Mutating a nanobody against a fungal PABC domain

The target, a PABC domain-containing protein from leotiomyceta: MLGEAIYPKIQAQQPELAGKITGMLLEMDNAELLSLVDDEAALRAKVDEAINVYDEYMKNKGGEGEAADASKQPKEAGKDSKTEETKS

The starting nanobody: QVQLVESGGGLVQAGGSLRLSCAASGNISAIAVLGWYRQTPGSQRELVATIPTGDSSGAGNTNYVDSVKGRFTISGDNAKNTVYLQMSSLKPEDTAVYYCNLVKLRLGYKPNEDYWGQGTQVTVSS

Structure prediction before any mutation:
């Protein structure tokens, strides 16, 4: 329903990630999500936000260059990963 | 819930090759970051390689620990929610349990969701 309304608009902006970005946005409150259906500028801004979350994570993970920092994080992240900070 | 299923481990002679696969299943309607880690006996788990989702965002965004550069290649297939680790020129030092990791990213101030596979043993004999 709402996903079907916004997915084509997201796909136009981000063809490779449209499904994943739509899924992220569908976690919003329905009232907020409805406001994006009729406001393409706001929707574009939310799509950009989703991409920024990804880019920021990759920079902090060291995925942009330094595997050494990532290896330090995996040693600590191995504990964090086993403790399931994700709660799922 | 997300589940990670690893495959492709086994016993191989030094100089040989193996390809590990990690298939993610469940509801992954989000941007995710995938990686391979390994743990040797008596050591802590170490990062081996990472790959971002969203192939259109960049060549060269993969990362490797120095000890595997030029020998291992991480790749992904967003349509299949699968990541691969092609291991070549294997050495006895590469013997370890290899773990797949997936981090599901979320908007706002919600915490990321972090998932691990059960691990697959890779054993490199001389």

The site is mostly helical. Target Met24, Leu25, Ala50, Val53, Tyr54, Tyr57 and Met58 offer a largely hydrophobic surface, accompanied by charged Lys20, Glu27, Glu49 and Lys61. All structures and binding outcomes here are computed, not measured. Mutations are always in the nanobody, numbering is sequential along each chain, and the current lead is initially the starting design.

In round 1, after Leu105Thr and Arg106Leu, the binder is predicted to hold on far more loosely than the current lead. These CDR3 changes shorten a leucine resting against target Val53, Tyr54 and Tyr57 and remove a salt bridge to target Glu27. No reliable pose emerges, and either loss could be responsible.

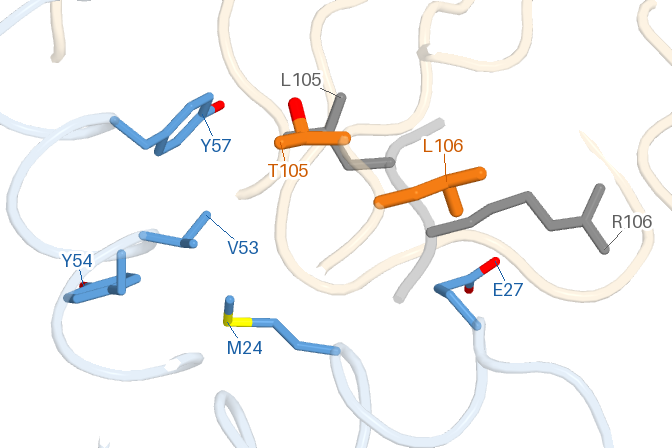
Leu105Thr and Arg106Leu near target Glu27, Val53, Tyr54 and Tyr57, with old side chains gray, new ones orange and target residues blue. Throughout, dashed lines are the polar contacts of just the one model drawn; a bond that most other predictions lack is treated as absent in the text.

The round 2 variant, Ala30Gly, Pro52Leu and Asn112Asp, is expected to bind far less strongly. Pro52 in CDR2 lies against target Tyr54 and Met58, while the other two residues only graze the site. The variant cannot be placed confidently, so the cause stays open.

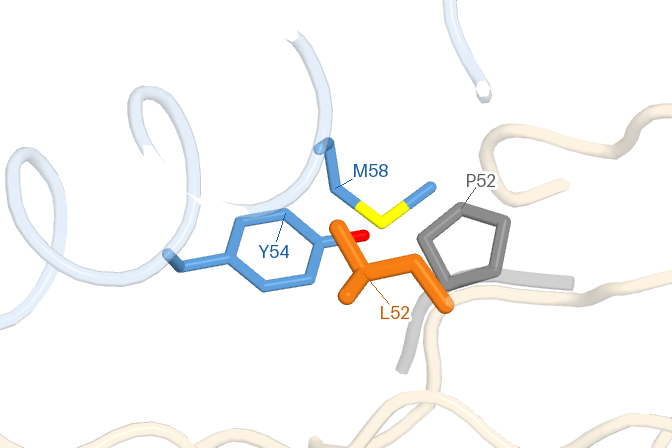
Pro52Leu laid onto the earlier pose, beside target Tyr54 and Met58.

For round 3, calculations indicate that Ala30Leu and Ser56Arg disfavor complex formation. Ala30 in CDR1 brushes target Lys20 and Met24, and Ser56 has no lasting contact. Leucine may crowd that helix, though there is no dependable pose to check.

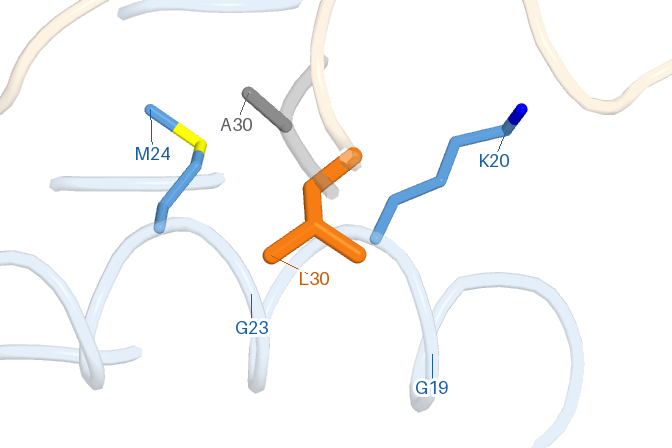
Ala30Leu beside target Lys20, Gly23 and Met24.

Round 4 brings Thr53Pro, Ser56Pro and Gly58Ser, and predicted binding outperforms the current lead. Thr53 only skims target Leu17, whereas Pro53 packs against target Tyr54 in a shifted pose. Proline rings suit aromatic partners, and all three changes could stiffen CDR2, although positions 56 and 58 make no stable contact. All three are kept.

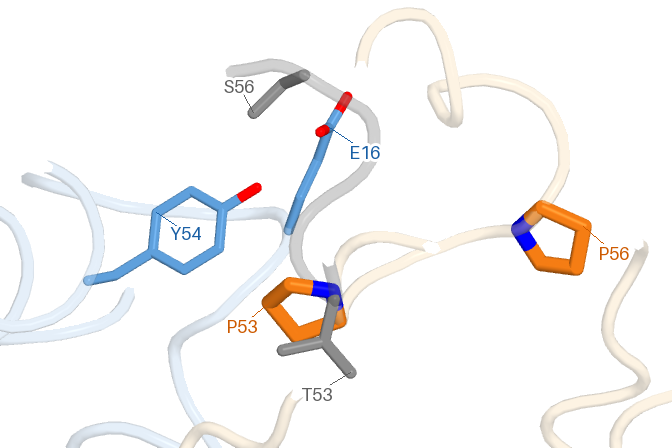
Thr53Pro and Ser56Pro with target Glu16 and Tyr54.

After Lys110Arg and Pro111Glu in round 5, the binder is expected to hold on about as tightly as the current lead. Arginine preserves lysine's hydrogen bond to the backbone of target Glu27 and adds packing there, to no evident benefit. Position 111 stays free of steady contact. Neither is kept.

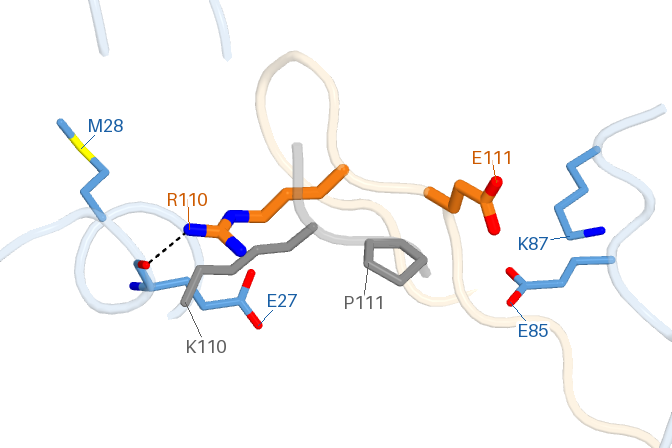
Lys110Arg and Pro111Glu with target Glu27, Met28, Glu85 and Lys87.

The round 6 variant, Pro52Leu, Pro111Glu and Asp114Glu, is predicted to bind much less strongly and has no trustworthy pose. Of the replaced residues, only Pro52 reaches the target, lightly, at Tyr54. That makes the bulkier leucine a suspect in this background, but nothing isolates it.

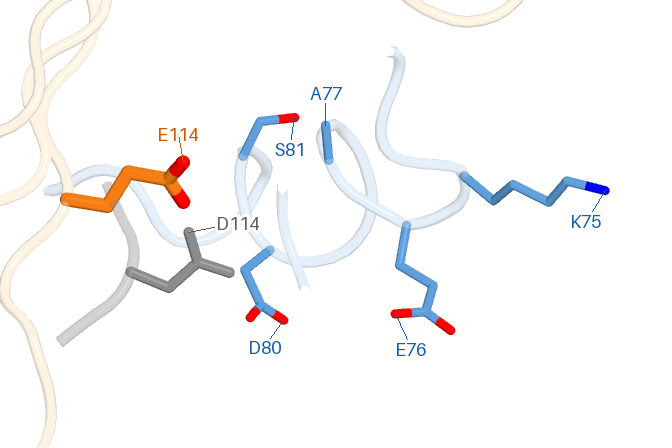
Asp114Glu with target Lys75, Glu76 and Asp80.

In round 7, Ser29Leu and Val33His are calculated to disfavor the complex. Val33 spans target Tyr54, Tyr57 and Met58, but histidine keeps only Tyr57. Leu29 settles against target Gly23, and CDR1 gains hydrogen bonds to target Lys20 and Glu27, yet binder Ile31 loses its packing on target Ile21, Met24 and Tyr54. The new contacts apparently cannot repay the lost hydrophobic fit.

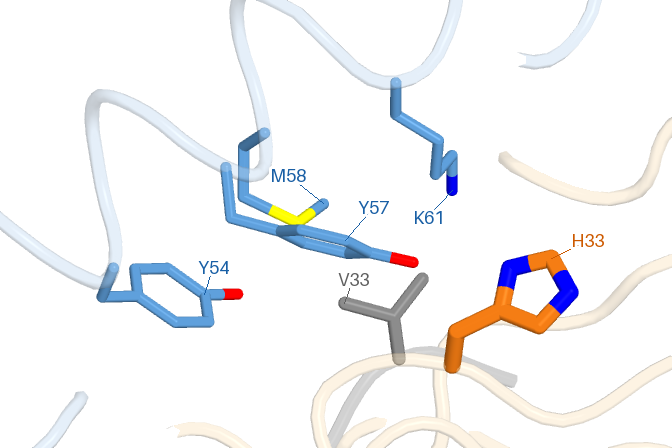
Val33His among target Tyr54, Tyr57, Met58 and Lys61.

With Ala30Val, Thr50Tyr and Lys104Asn in round 8, predicted binding falls far short of the current lead. Lys104 forms a salt bridge with target Glu27 that neutral asparagine cannot reproduce. Position 30 also grows beside target Lys20 and Met24, and a large ring replaces the threonine touching target Lys61. Without a credible pose, all three remain suspects.

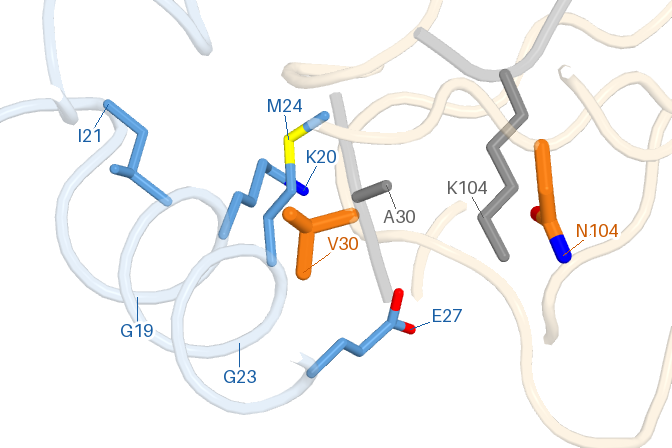
Ala30Val and Lys104Asn near target Lys20, Met24 and Glu27.

After Asn27Arg and Lys110Tyr in round 9, the modelled grip is about as tight as the current lead's. Both positions lose contact with target Glu27, including lysine's backbone hydrogen bond, while binder Leu107 picks up target Met28. That hydrogen bond seems dispensable, or is offset by the new packing. The lead stands.

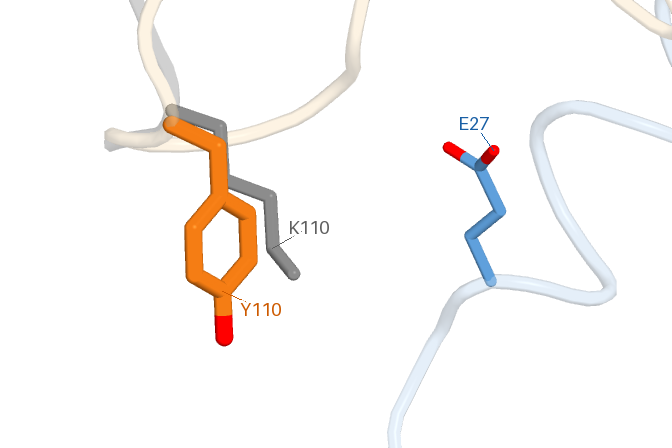
Lys110Tyr with target Glu27.

The round 10 variant, Ile31Gly, Leu105Arg and Leu107Gln, is expected to bind far more weakly, and no convincing pose forms. Ile31 covers target Ile21, Met24 and Tyr54; Leu105 covers Val53, Tyr54 and Tyr57; and Leu107 reaches Met24, Leu25, Lys46, Glu49 and Ala50. Deleting one side chain and making two polar plausibly dismantles the hydrophobic core.

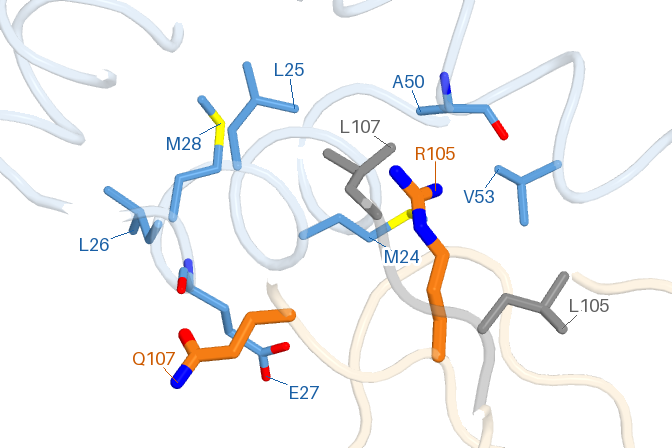
Leu107Gln and Leu105Arg laid onto the earlier pose, near target Met24, Leu25, Ala50 and Val53.

For round 11, calculations indicate that Gly54Met, Lys104His and Asn112Phe strongly disfavor the complex. Mostly uncharged histidine is a poor substitute in the salt bridge to target Glu27. The other changes add bulk where Gly54 grazes target Leu17 and Lys20 and Asn112 grazes target Tyr57. The pose is too uncertain to separate these effects.

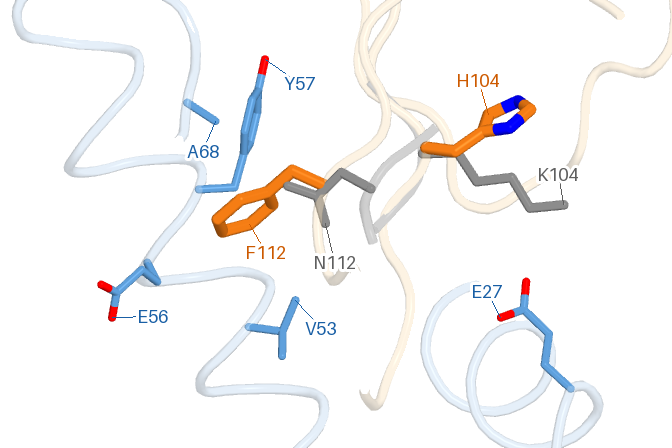
Asn112Phe and Lys104His with target Glu27, Val53 and Tyr57.

Round 12 combines Ala30Gly, Pro52Leu and Asp114Glu, and predicted binding surpasses the current lead. Leu52 packs on target Lys20 and Tyr54, Gly30 touches lightly, and position 114 still has no steady partner. The shifted pose trades some Ile31 and Pro53 packing for hydrogen bonds from binder Ser29 to target Glu27, and from the Pro53 and Gly108 backbones to target Lys20 and Glu49, respectively. All three mutations carry forward. Each has appeared in a losing combination, so context matters: perhaps Gly30 and the remodelled CDR2 together let leucine fit.

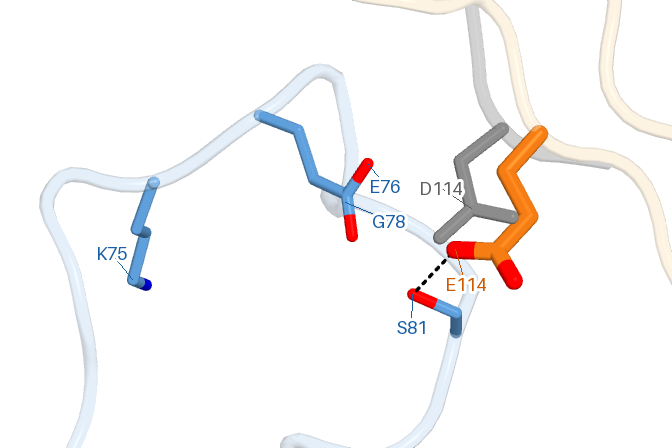
Asp114Glu with target Lys75, Glu76 and Ser81.

After Leu52Trp and Asn101Trp in round 13, the binder is predicted to hold on much more loosely. Tryptophans replace the leucine against target Lys20 and Tyr54 and an asparagine skimming target Tyr57. Overcrowding is a reasonable guess, with no reliable pose to confirm it.

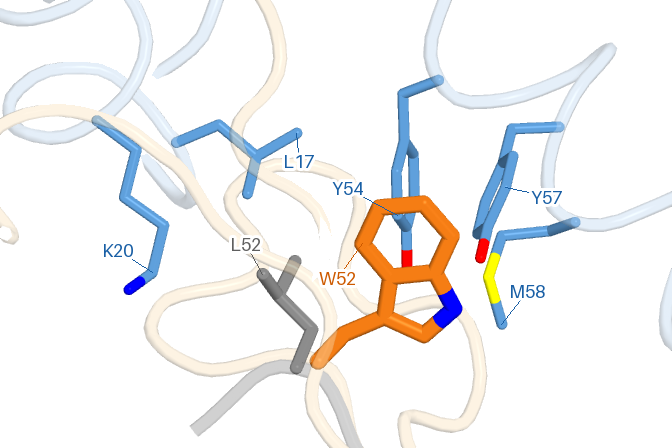
Leu52Trp laid onto the earlier pose, near target Leu17, Lys20 and Tyr54.

The round 14 variant, Ser29Asn, Leu52Pro and Val103Thr, is predicted to bind less strongly. Asn29 loses serine's hydrogen bond to target Glu27, and Pro52 only brushes target Tyr54 and Met58. Binder Pro53 regains packing on Tyr54 but loses its hydrogen bond to target Lys20. Thr103 keeps valine's packing on target Tyr57 and adds a hydrogen bond, apparently too little to compensate.

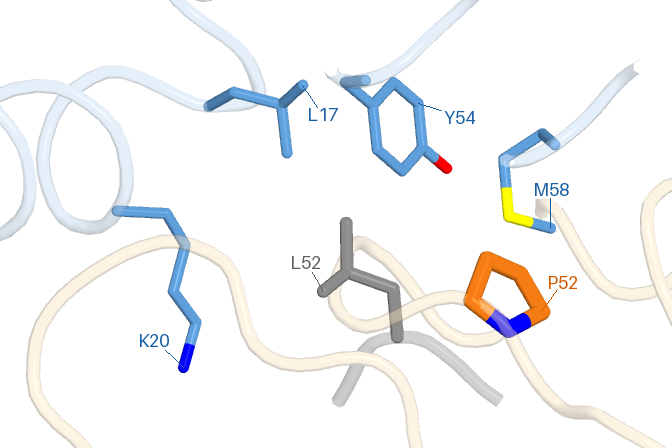
Leu52Pro with target Lys20, Tyr54 and Met58.

In round 15, Asp55Ala and Pro111Glu are calculated to favor complex formation, and both are kept. Asp55 sits close to target Glu16, so alanine may relieve charge repulsion. As the pose adjusts, binder Pro56 packs on Glu16, Ser58 hydrogen-bonds to it, and Thr50 packs on target Lys61. Glu111 has no steady contact, which points toward position 55 without proving it.

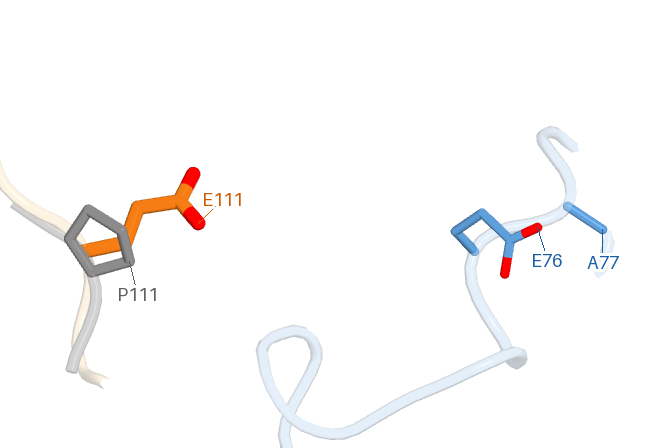
Pro111Glu with target Glu76 and Ala77.

With Gly30Arg, Val33Pro and Ala59Asn in round 16, predicted binding badly underperforms the current lead. Arginine adds bulk beside target Lys20, Gly23 and Met24, and proline may distort the backbone facing target Tyr54, Tyr57 and Met58. Ala59's packing on target Leu17 and backbone hydrogen bond to Tyr54 are also at risk. No dependable pose results.

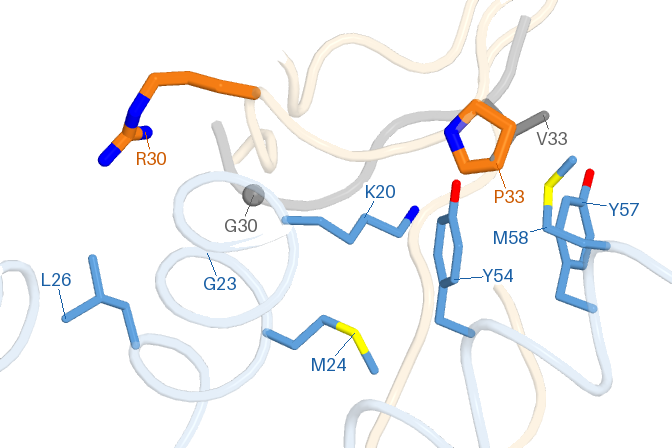
Val33Pro and Gly30Arg near target Lys20, Met24, Tyr54 and Tyr57.

After Val33Ala, Ser58Arg and Leu105Gln in round 17, the expected grip is far looser, with no settled pose. Both Val33 and Leu105 cover target Tyr54 and Tyr57, so shrinking one and making the other polar likely undermines that patch. The serine bonded to target Glu16 goes too.

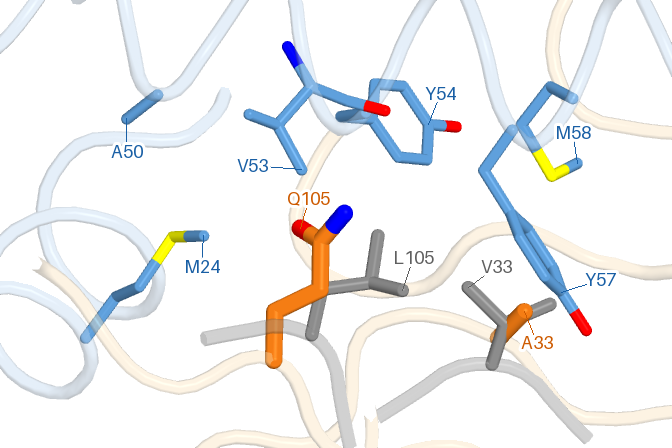
Leu105Gln and Val33Ala laid onto the earlier pose, near target Val53, Tyr54, Tyr57 and Met58.

The round 18 variant, Leu52Gly and Glu113Leu, is predicted to bind more strongly, and becomes the current lead. Glycine gives up leucine's packing, but binder Pro53 now packs on target Leu17 and Lys20, and its backbone hydrogen bond moves from Lys20 to target Tyr54. Binder Leu47 and Pro56 lose packing on target Lys61 and Glu16, respectively. Glycine may let Pro53 seat better, though Leu113, despite lacking steady contact, could contribute.

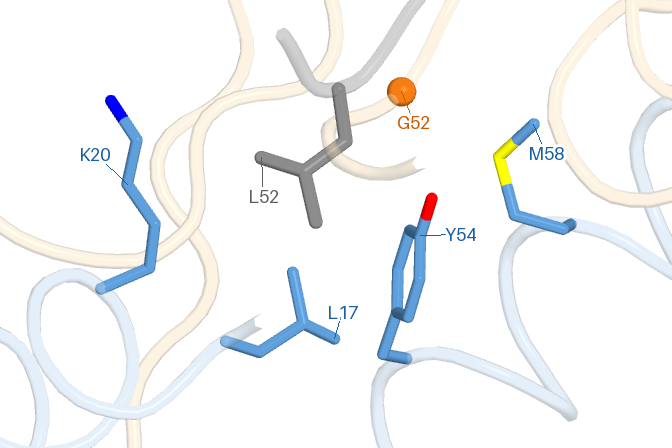
Leu52Gly with target Leu17, Lys20, Tyr54 and Met58.

For round 19, calculations indicate that Ser29Ala, Pro53Met and Glu114Asp strongly disfavor the complex. Met53 merely grazes target Lys20, losing proline's packing and its hydrogen bond to target Tyr54. Alanine lacks the hydroxyl that bonded to target Glu27, and binder Asn27 lets go of Glu27 too. Position 114 remains without steady contact. A new hydrogen bond from binder Asn61 to Tyr54 seems small compensation.

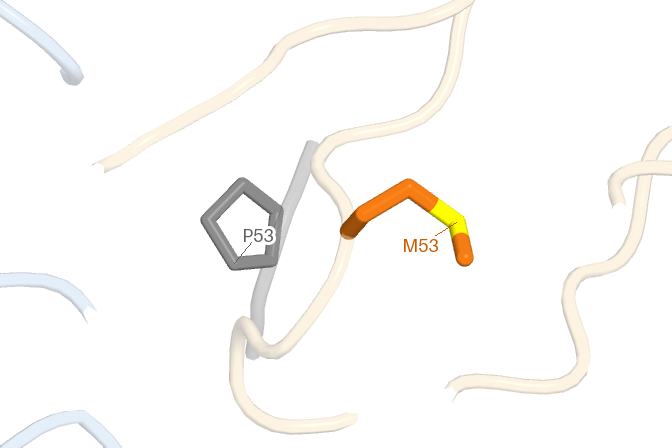
Pro53Met with the old binder laid onto the new pose, where no target residue is close enough to draw.

The best design overall comes from round 18, with a confidently modelled interface and far better predicted binding than the start. It carries Ala30Gly, Pro52Gly, Thr53Pro, Asp55Ala, Ser56Pro, Gly58Ser, Pro111Glu, Glu113Leu and Asp114Glu.

The final sequence: QVQLVESGGGLVQAGGSLRLSCAASGNISGIAVLGWYRQTPGSQRELVATIGPGAPSSAGNTNYVDSVKGRFTISGDNAKNTVYLQMSSLKPEDTAVYYCNLVKLRLGYKENLEYWGQGTQVTVSS

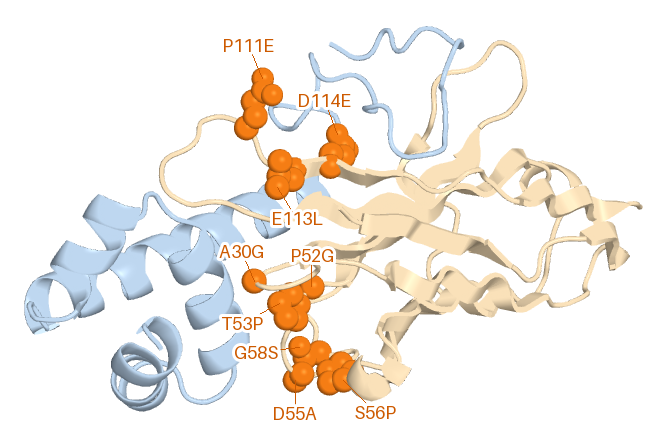
The whole final complex, target pale blue and binder pale orange, with side chains that differ from the start as orange spheres.

For this target, the predictions favor an aliphatic core: binder Ile31, Val33, Val103 and Leu105 around target Met24, Tyr54 and Tyr57, with Leu107 reaching target Leu25, Met28 and Ala50. They favor Pro53 against target Leu17, Lys20 and Tyr54, with glycines at binder positions 30 and 52, although the choice at 52 depends on context. Polar contacts complete the fit. Target Glu27 takes a positive charge from Lys104 and hydrogen bonds from Asn27 and Ser29, while framework Tyr37 bonds to target Lys61 and Asn63 to the backbone of target Met58.

The predictions argue against shrinking the core side chains or making them polar, adding bulk at position 30, removing the charge at 104, and possibly placing an acid near target Glu16. Since every round changes several residues together, each single-position preference remains an inference.